# Nanobody substitutions against a Vibrio HipA N-terminal subdomain protein

The surface this nanobody covers combines a patch of strands, short helical segments and exposed loops, with hydrophobic side chains scattered among polar and acidic ones. It belongs to a HipA N-terminal subdomain 1 domain-containing protein from Vibrio, and the sequence may represent just one domain.

Target sequence: MSQHRFQSQNNQLHVLCGWDRPLQGFFLVIDRDGTFESTPIYSNLYEDTPHPKTFDGFAVVLARFGIDMPSGLLEALASDKALNTGNSINRWT

Starting nanobody: QVQLVESGGGLVQAGGSLRLSCAASGFTSRWAITYWYRQAPGKEREWVAAIDLSSGITRYADSVKGRFTISRDNAKNTVYLQMNSLKPEDTAVYYCNVREFSRRRGVSSYWGQGTQVTVSA

Predicted complex (target, then binder):
Amino acid sequence: MSQHRFQSQNNQLHVLCGWDRPLQGFFLVIDRDGTFESTPIYSNLYEDTPHPKTFDGFAVVLARFGIDMPSGLLEALASDKALNTGNSINRWT
Amino acid sequence: QVQLVESGGGLVQAGGSLRLSCAASGFTSRWAITYWYRQAPGKEREWVAAIDLSSGITRYADSVKGRFTISRDNAKNTVYLQMNSLKPEDTAVYYCNVREFSRRRGVSSYWGQGTQVTVSA
């Protein structure tokens, strides 16, 4: 799966999102401490439709948590889906 | 490293039940998500059920809601898929998949070898 990691602008929240090739859908996880080793404050499994084919719903979630998306993230996510990208890791500052 | 072994597949008549097991070893994180997937002949692999091993949240694909139940036994490091009211269209190889989360790697994905489920009319 592709992975994109970034922090909220106040550095209090950690985001992991991407295209999940086996699921053919996007994922989103938000964690406070950035370890991703305990229950997150948000996971796409909190949604009744947890593996959407577009990122728009998750962009709304990020906005509700007050998290700005890095410039270029949406284009990278669209490219990951279009290319059906496998394993990759990207960090955004 | 995570190792996964599925079991419990077999031949069953429509309307019958089966219970699949996914025995896991080598977990290093307290947070993981276990999925059950299936792949029928000539079709793409599709997810059918998920359980978050930390929160206990479960999700199901629409095609199996109300018939399949995912559960866990922490003492045995095992995740189960109870399949009731089976239909011929449930015929597939069933795979367990674990998504293990960590600070260093983000998310890592591990697959079992699969177990065949065949539902006869």

Both chains are numbered sequentially, without an antibody numbering scheme. All structures and effects on binding here come from computed models of the complex, not from measurements.

The binder's CDR1 meets the target loop around F36 and E37, CDR2 lies against target L45 and Y46, and CDR3 reaches the strands around L16. Binder framework residues Y37, W47 and W111 cover target P22 and L23. Each candidate is built from, and compared with, the best design so far, called the working design.

## S to V at position 55

Predicted binding is improved. This CDR2 serine only grazes target T39, whereas valine packs against it, probably because its branched hydrocarbon suits the threonine methyl group. Binder W31 also gains contact with target S43. V55 enters the working design.

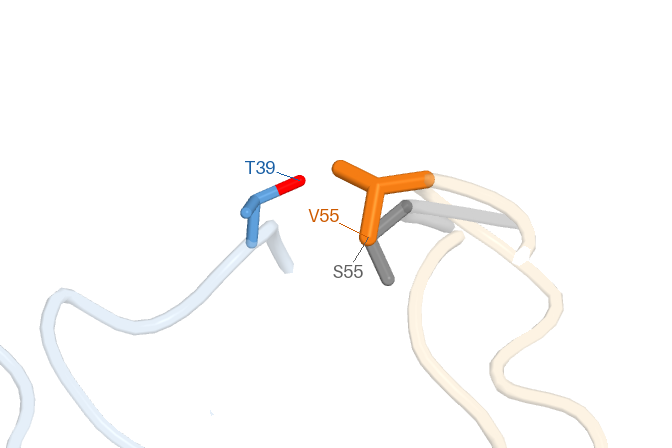
S to V at position 55 beside target T39, with the old side chain gray, the new one orange and target residues blue. Dashes in these pictures mark polar contacts in a single prediction; the description keeps to bonds found in a majority of the models.

## R to P at position 59 and S to R at position 102

This candidate scores far below the working design, with no reliable placement on the target. In CDR2, R59 hydrogen-bonds to the backbone of target L45, Y46 and E47, which proline cannot do. S102 in CDR3 has only glancing contacts. Losing R59 is the likelier cause, although the pair does not separate the two effects.

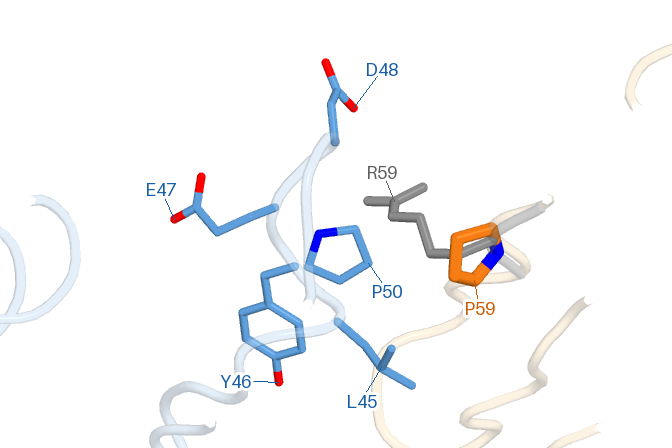
R to P at position 59, overlaid on the earlier pose near target L45 to D48 and P50.

## W to Y at position 31 and S to N at position 102

Predicted binding is essentially unchanged, and neither substitution is kept. In CDR1, tyrosine retains tryptophan's backbone hydrogen bond to target E37 and its packing on P40, but trades V29, S38 and S43 for packing on E37. Asparagine, like serine, merely brushes the target. Binder V107 loses contact with target F27.

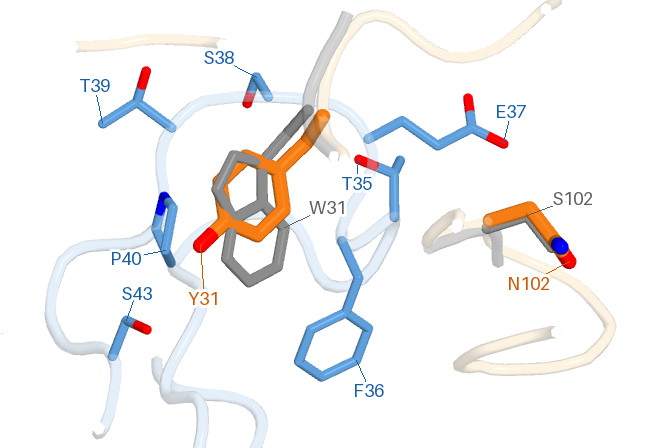
W to Y at position 31 and S to N at position 102, with target T35 to P40 and S43.

## F to K at position 101

The candidate is far inferior by the score and has no dependable pose. F101 in CDR3 rests on target L16, V29 and F36, a hydrophobic cluster. Lysine removes the ring and brings a charge that this patch is probably unable to accommodate.

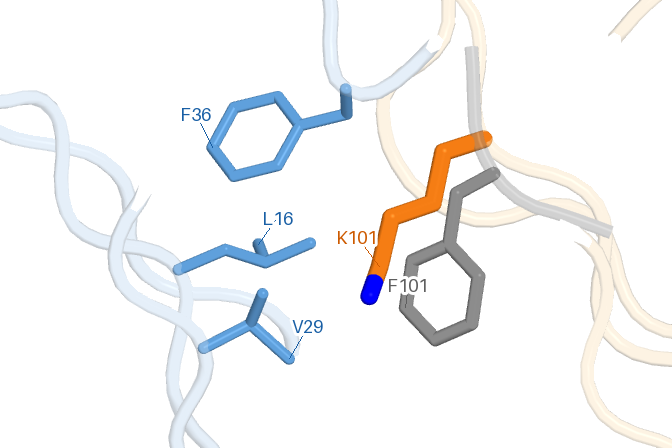
F to K at position 101, with target L16, V29 and F36.

## V to A at position 107

The score is about level, so valine stays. In CDR3, V107 packs on target M1, Q3, L16 and F27. Alanine keeps only the M1 packing and the backbone hydrogen bond to Q3, suggesting that the remaining side-chain contacts contribute little here.

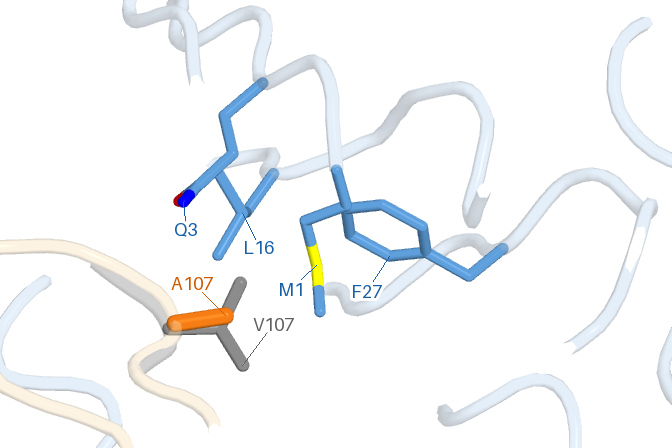
V to A at position 107, with target M1, Q3, L16 and F27.

## S to R at position 102 and V to A at position 107

This pair is expected to hurt binding. Alanine sheds the same contacts as before, while R102 only skims target R5, T35 and E37, forming no salt bridge. Since A107 alone is neutral, the cost probably comes from arginine or from the combination, though the contacts do not show why.

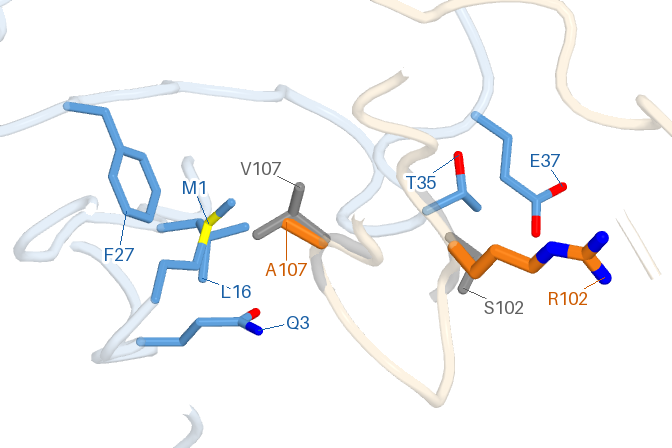
V to A at position 107 and S to R at position 102, with target M1, Q3, L16, F27, T35 and E37.

## S to G at position 29

Predicted binding is about the same, and the substitution is not carried forward. This CDR1 serine has no consistent target contact, and glycine just reaches target E37. Binder W31 adds a backbone hydrogen bond to target F36, and binder R103 touches target G34, without evident benefit.

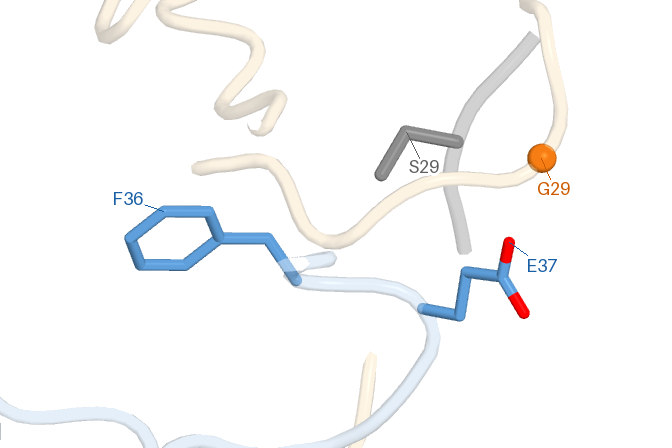
S to G at position 29, near target F36 and E37.

## I to F at position 57

Predicted binding is reduced. Both side chains pack from CDR2 on target L45 and Y46, so the ring finds no new partner. Binder R59 gains a salt bridge to target D48 but loses P50, and binder W31 loses target S43. The extra bulk may shift the neighbouring fit.

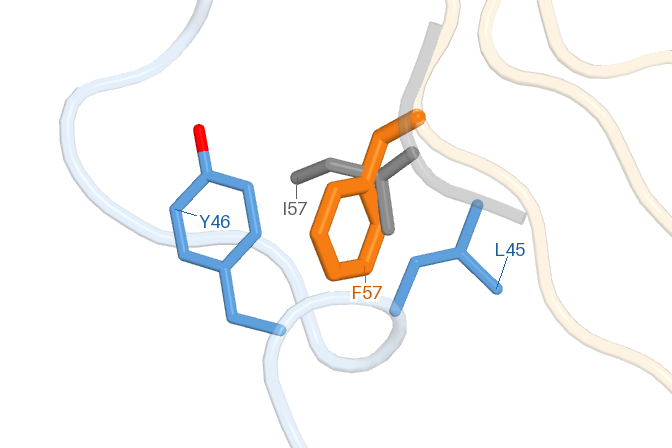
I to F at position 57, against target L45 and Y46.

## S to R at position 29 and D to I at position 52

The candidate scores far below the working design. R29 hardly reaches target E37. In CDR2, I52 packs on target L45 and Y46, where aspartate only grazes L45. However, binder Y35 loses its hydrogen bond and packing with target H51, and binder V107 loses target F27. These losses may outweigh the new packing, but neither substitution can be singled out.

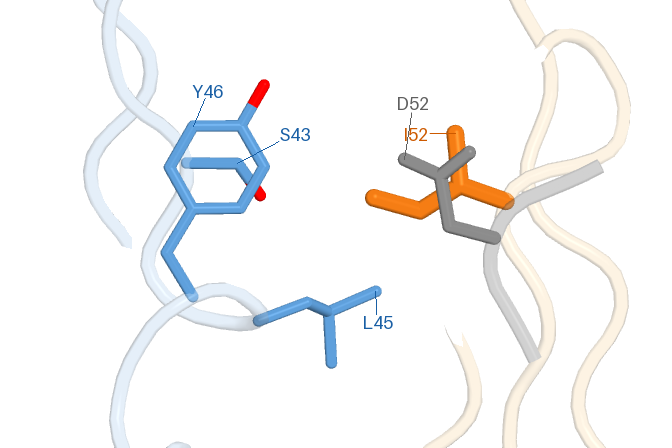
D to I at position 52, with target S43, L45 and Y46.

## R to E at position 99

This substitution is expected to hurt badly, and the complex cannot be modelled with confidence. R99 in CDR3 forms a salt bridge with target D20 and packs on M1. Glutamate would put like charges together, plausibly turning attraction into repulsion.

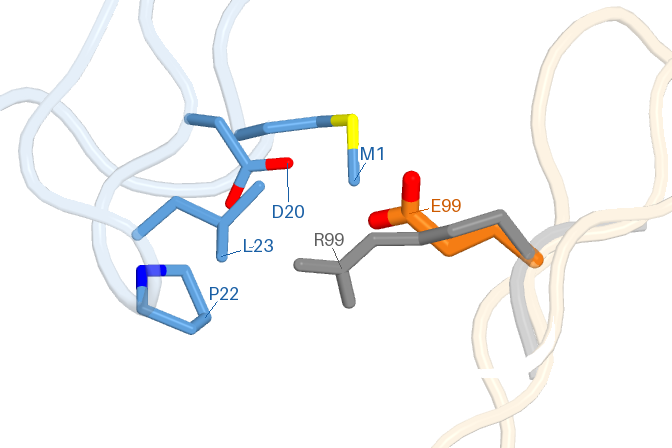
R to E at position 99, overlaid on the earlier pose near target M1, D20, P22 and L23.

## R to Y at position 59

Predicted binding is sharply reduced, with no trustworthy pose. Tyrosine offers a ring for packing, but its hydroxyl is unlikely to replace arginine's spread of hydrogen bonds to the backbone of target L45, Y46 and E47. That reading also fits the proline candidate.

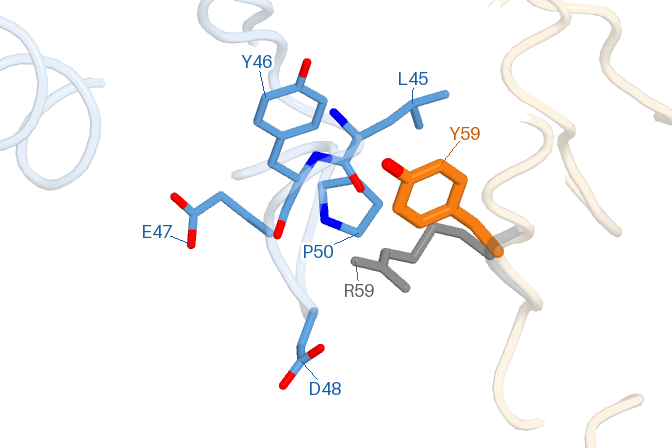
R to Y at position 59, overlaid on the earlier pose near target L45 to D48 and P50.

## R to Y at position 59 and R to Q at position 99

The pair is far inferior by the score and yields no convincing pose. Glutamine cannot keep the salt bridge to target D20. Yet Y59 alone already causes a comparable drop, so this candidate says little about a neutral residue at position 99.

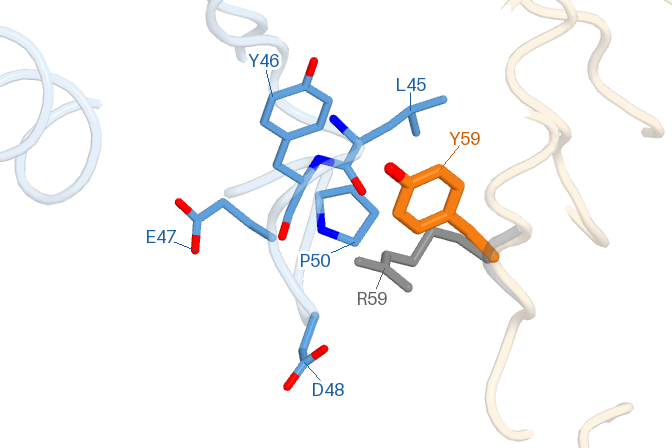
R to Y at position 59, placed on the earlier pose beside target L45 to D48 and P50.

## A to P at position 50 and V to T at position 107

This candidate scores below the working design. Proline in CDR2 packs on target L45, which alanine barely reaches, but binder R59 loses that contact and binder F101 loses target V29. T107 keeps the same contacts as A107. Either proline's rigidity or threonine's polarity near target L16 and F27 could be responsible.

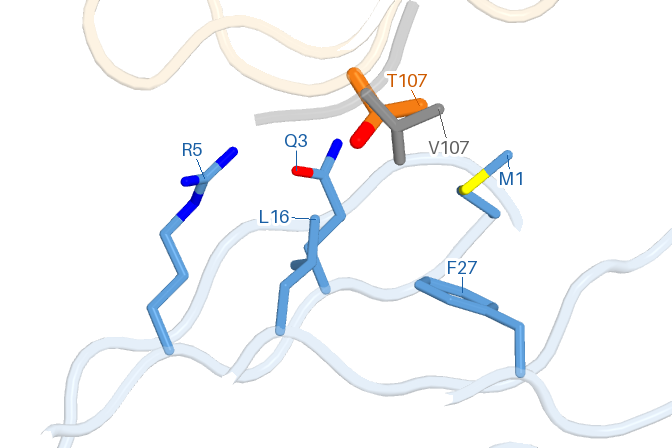
V to T at position 107, with target M1, Q3, R5, L16 and F27.

## I to L at position 57 and V to H at position 107

Predicted binding is greatly reduced, and the binder's placement becomes uncertain. Leucine changes the branching against target L45 and Y46, while histidine brings a larger, polar ring to valine's site by target L16 and F27. Crowding at either position is possible.

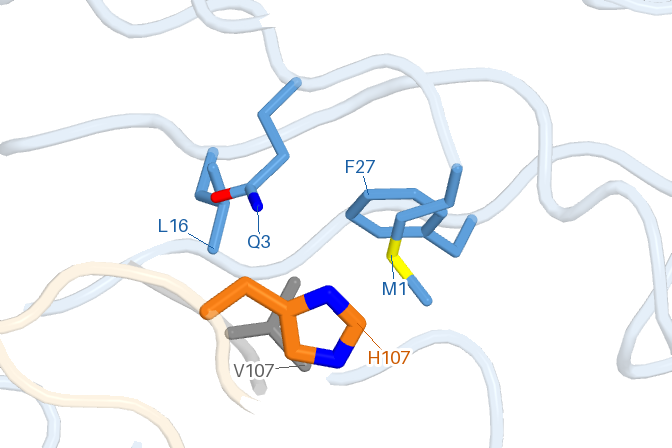
V to H at position 107, with target M1, Q3, L16 and F27.

## W to Y at position 31

On its own, this substitution is superior by the score and joins the working design. Tyrosine packs on target E37, S38 and P40, giving up tryptophan's contacts with V29 and S43 and the backbone hydrogen bond to E37. Binder R99 gains packing on target L23. These contacts do not clearly explain the gain. The earlier level result suggests that N102 offsets it.

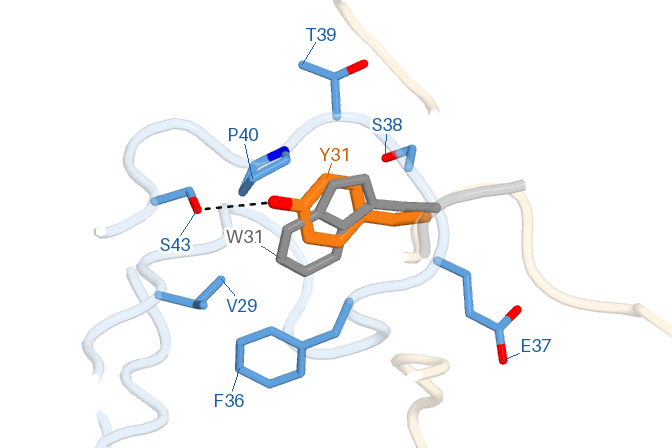
W to Y at position 31, with target V29, F36 to P40 and S43.

## G to E at position 106

The candidate scores far below the working design. This CDR3 glycine sits lightly against target Q3, R5 and L16. Glutamate reaches target I89, but binder R103 loses its backbone hydrogen bond to target T35, and binder Y31 loses target S38. The loop may depend on glycine's small size or flexibility.

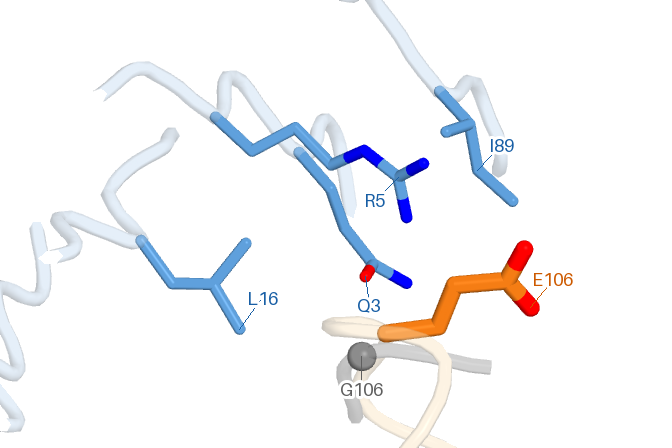
G to E at position 106, with target Q3, R5, L16 and I89.

## S to R at position 54 and R to W at position 103

This pair is expected to help, and both substitutions are kept. In CDR2, R54 exchanges serine's hydrogen bond to target T39 for one to the E37 backbone, and packs on S38 and T39. In CDR3, W103 keeps the backbone hydrogen bond to target R5, gives up arginine's links to T35 and E37, and spreads across R5, F6, Q7, H14 and F36.

Binder S29 also gains a hydrogen bond to target E37, and binder R30 packs on target F36, while binder V107 loses target L16. The broad aromatic contact is a plausible benefit, but the credit cannot be divided between the substitutions.

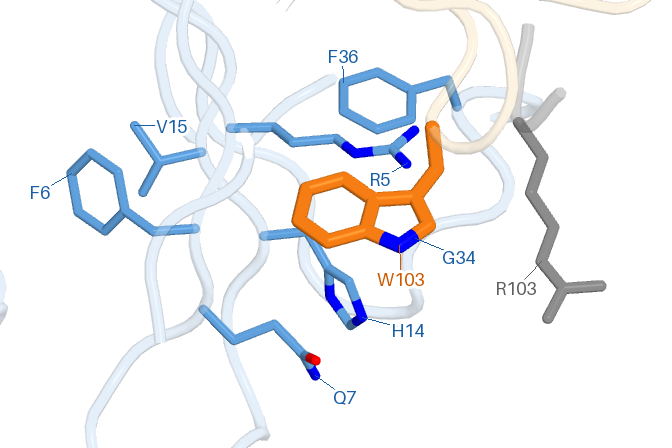
R to W at position 103, with target R5, F6, Q7, H14, V15, G34 and F36.

## The resulting design

The best design overall carries Y31, R54, V55 and W103. It scores far above the starting nanobody, and its interface is predicted with confidence.

Final nanobody: QVQLVESGGGLVQAGGSLRLSCAASGFTSRYAITYWYRQAPGKEREWVAAIDLRVGITRYADSVKGRFTISRDNAKNTVYLQMNSLKPEDTAVYYCNVREFSWRRGVSSYWGQGTQVTVSA

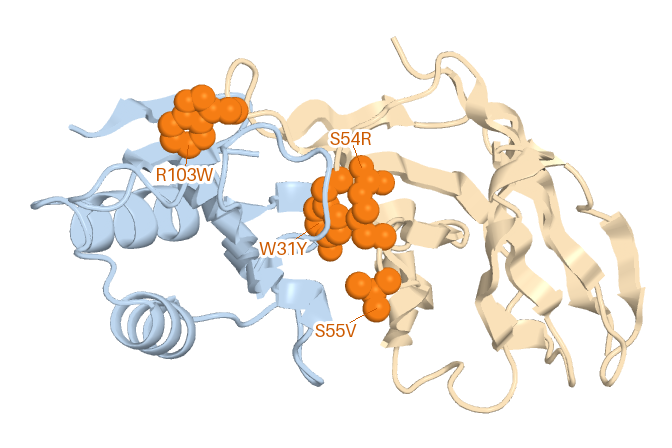
The whole final complex, with the target pale blue, the binder pale orange and side chains that differ from the start as orange spheres.

## What this target wants from a binder

The predictions favor arginine at binder position 59 for the target backbone from L45 to E47, arginine at 99 opposite target D20, and phenylalanine at 101 on the target's L16, V29 and F36 cluster. Every tested candidate that replaces one of these loses a reliable pose. Binder Y35 and the framework aromatics cover target P22, L23 and H51, though they are never varied.

Around this core, the models favor tyrosine at binder position 31, valine at 55 beside target T39, and arginine at 54 together with tryptophan at 103. They also favor keeping isoleucine at 57, glycine at 106, serine at 102, and valine or alanine at 107.

The changes to avoid, on these predictions, are a charge in the hydrophobic cluster, an acid facing target D20, glutamate at binder position 106, and extra bulk near target L45 and Y46 that disturbs existing contacts.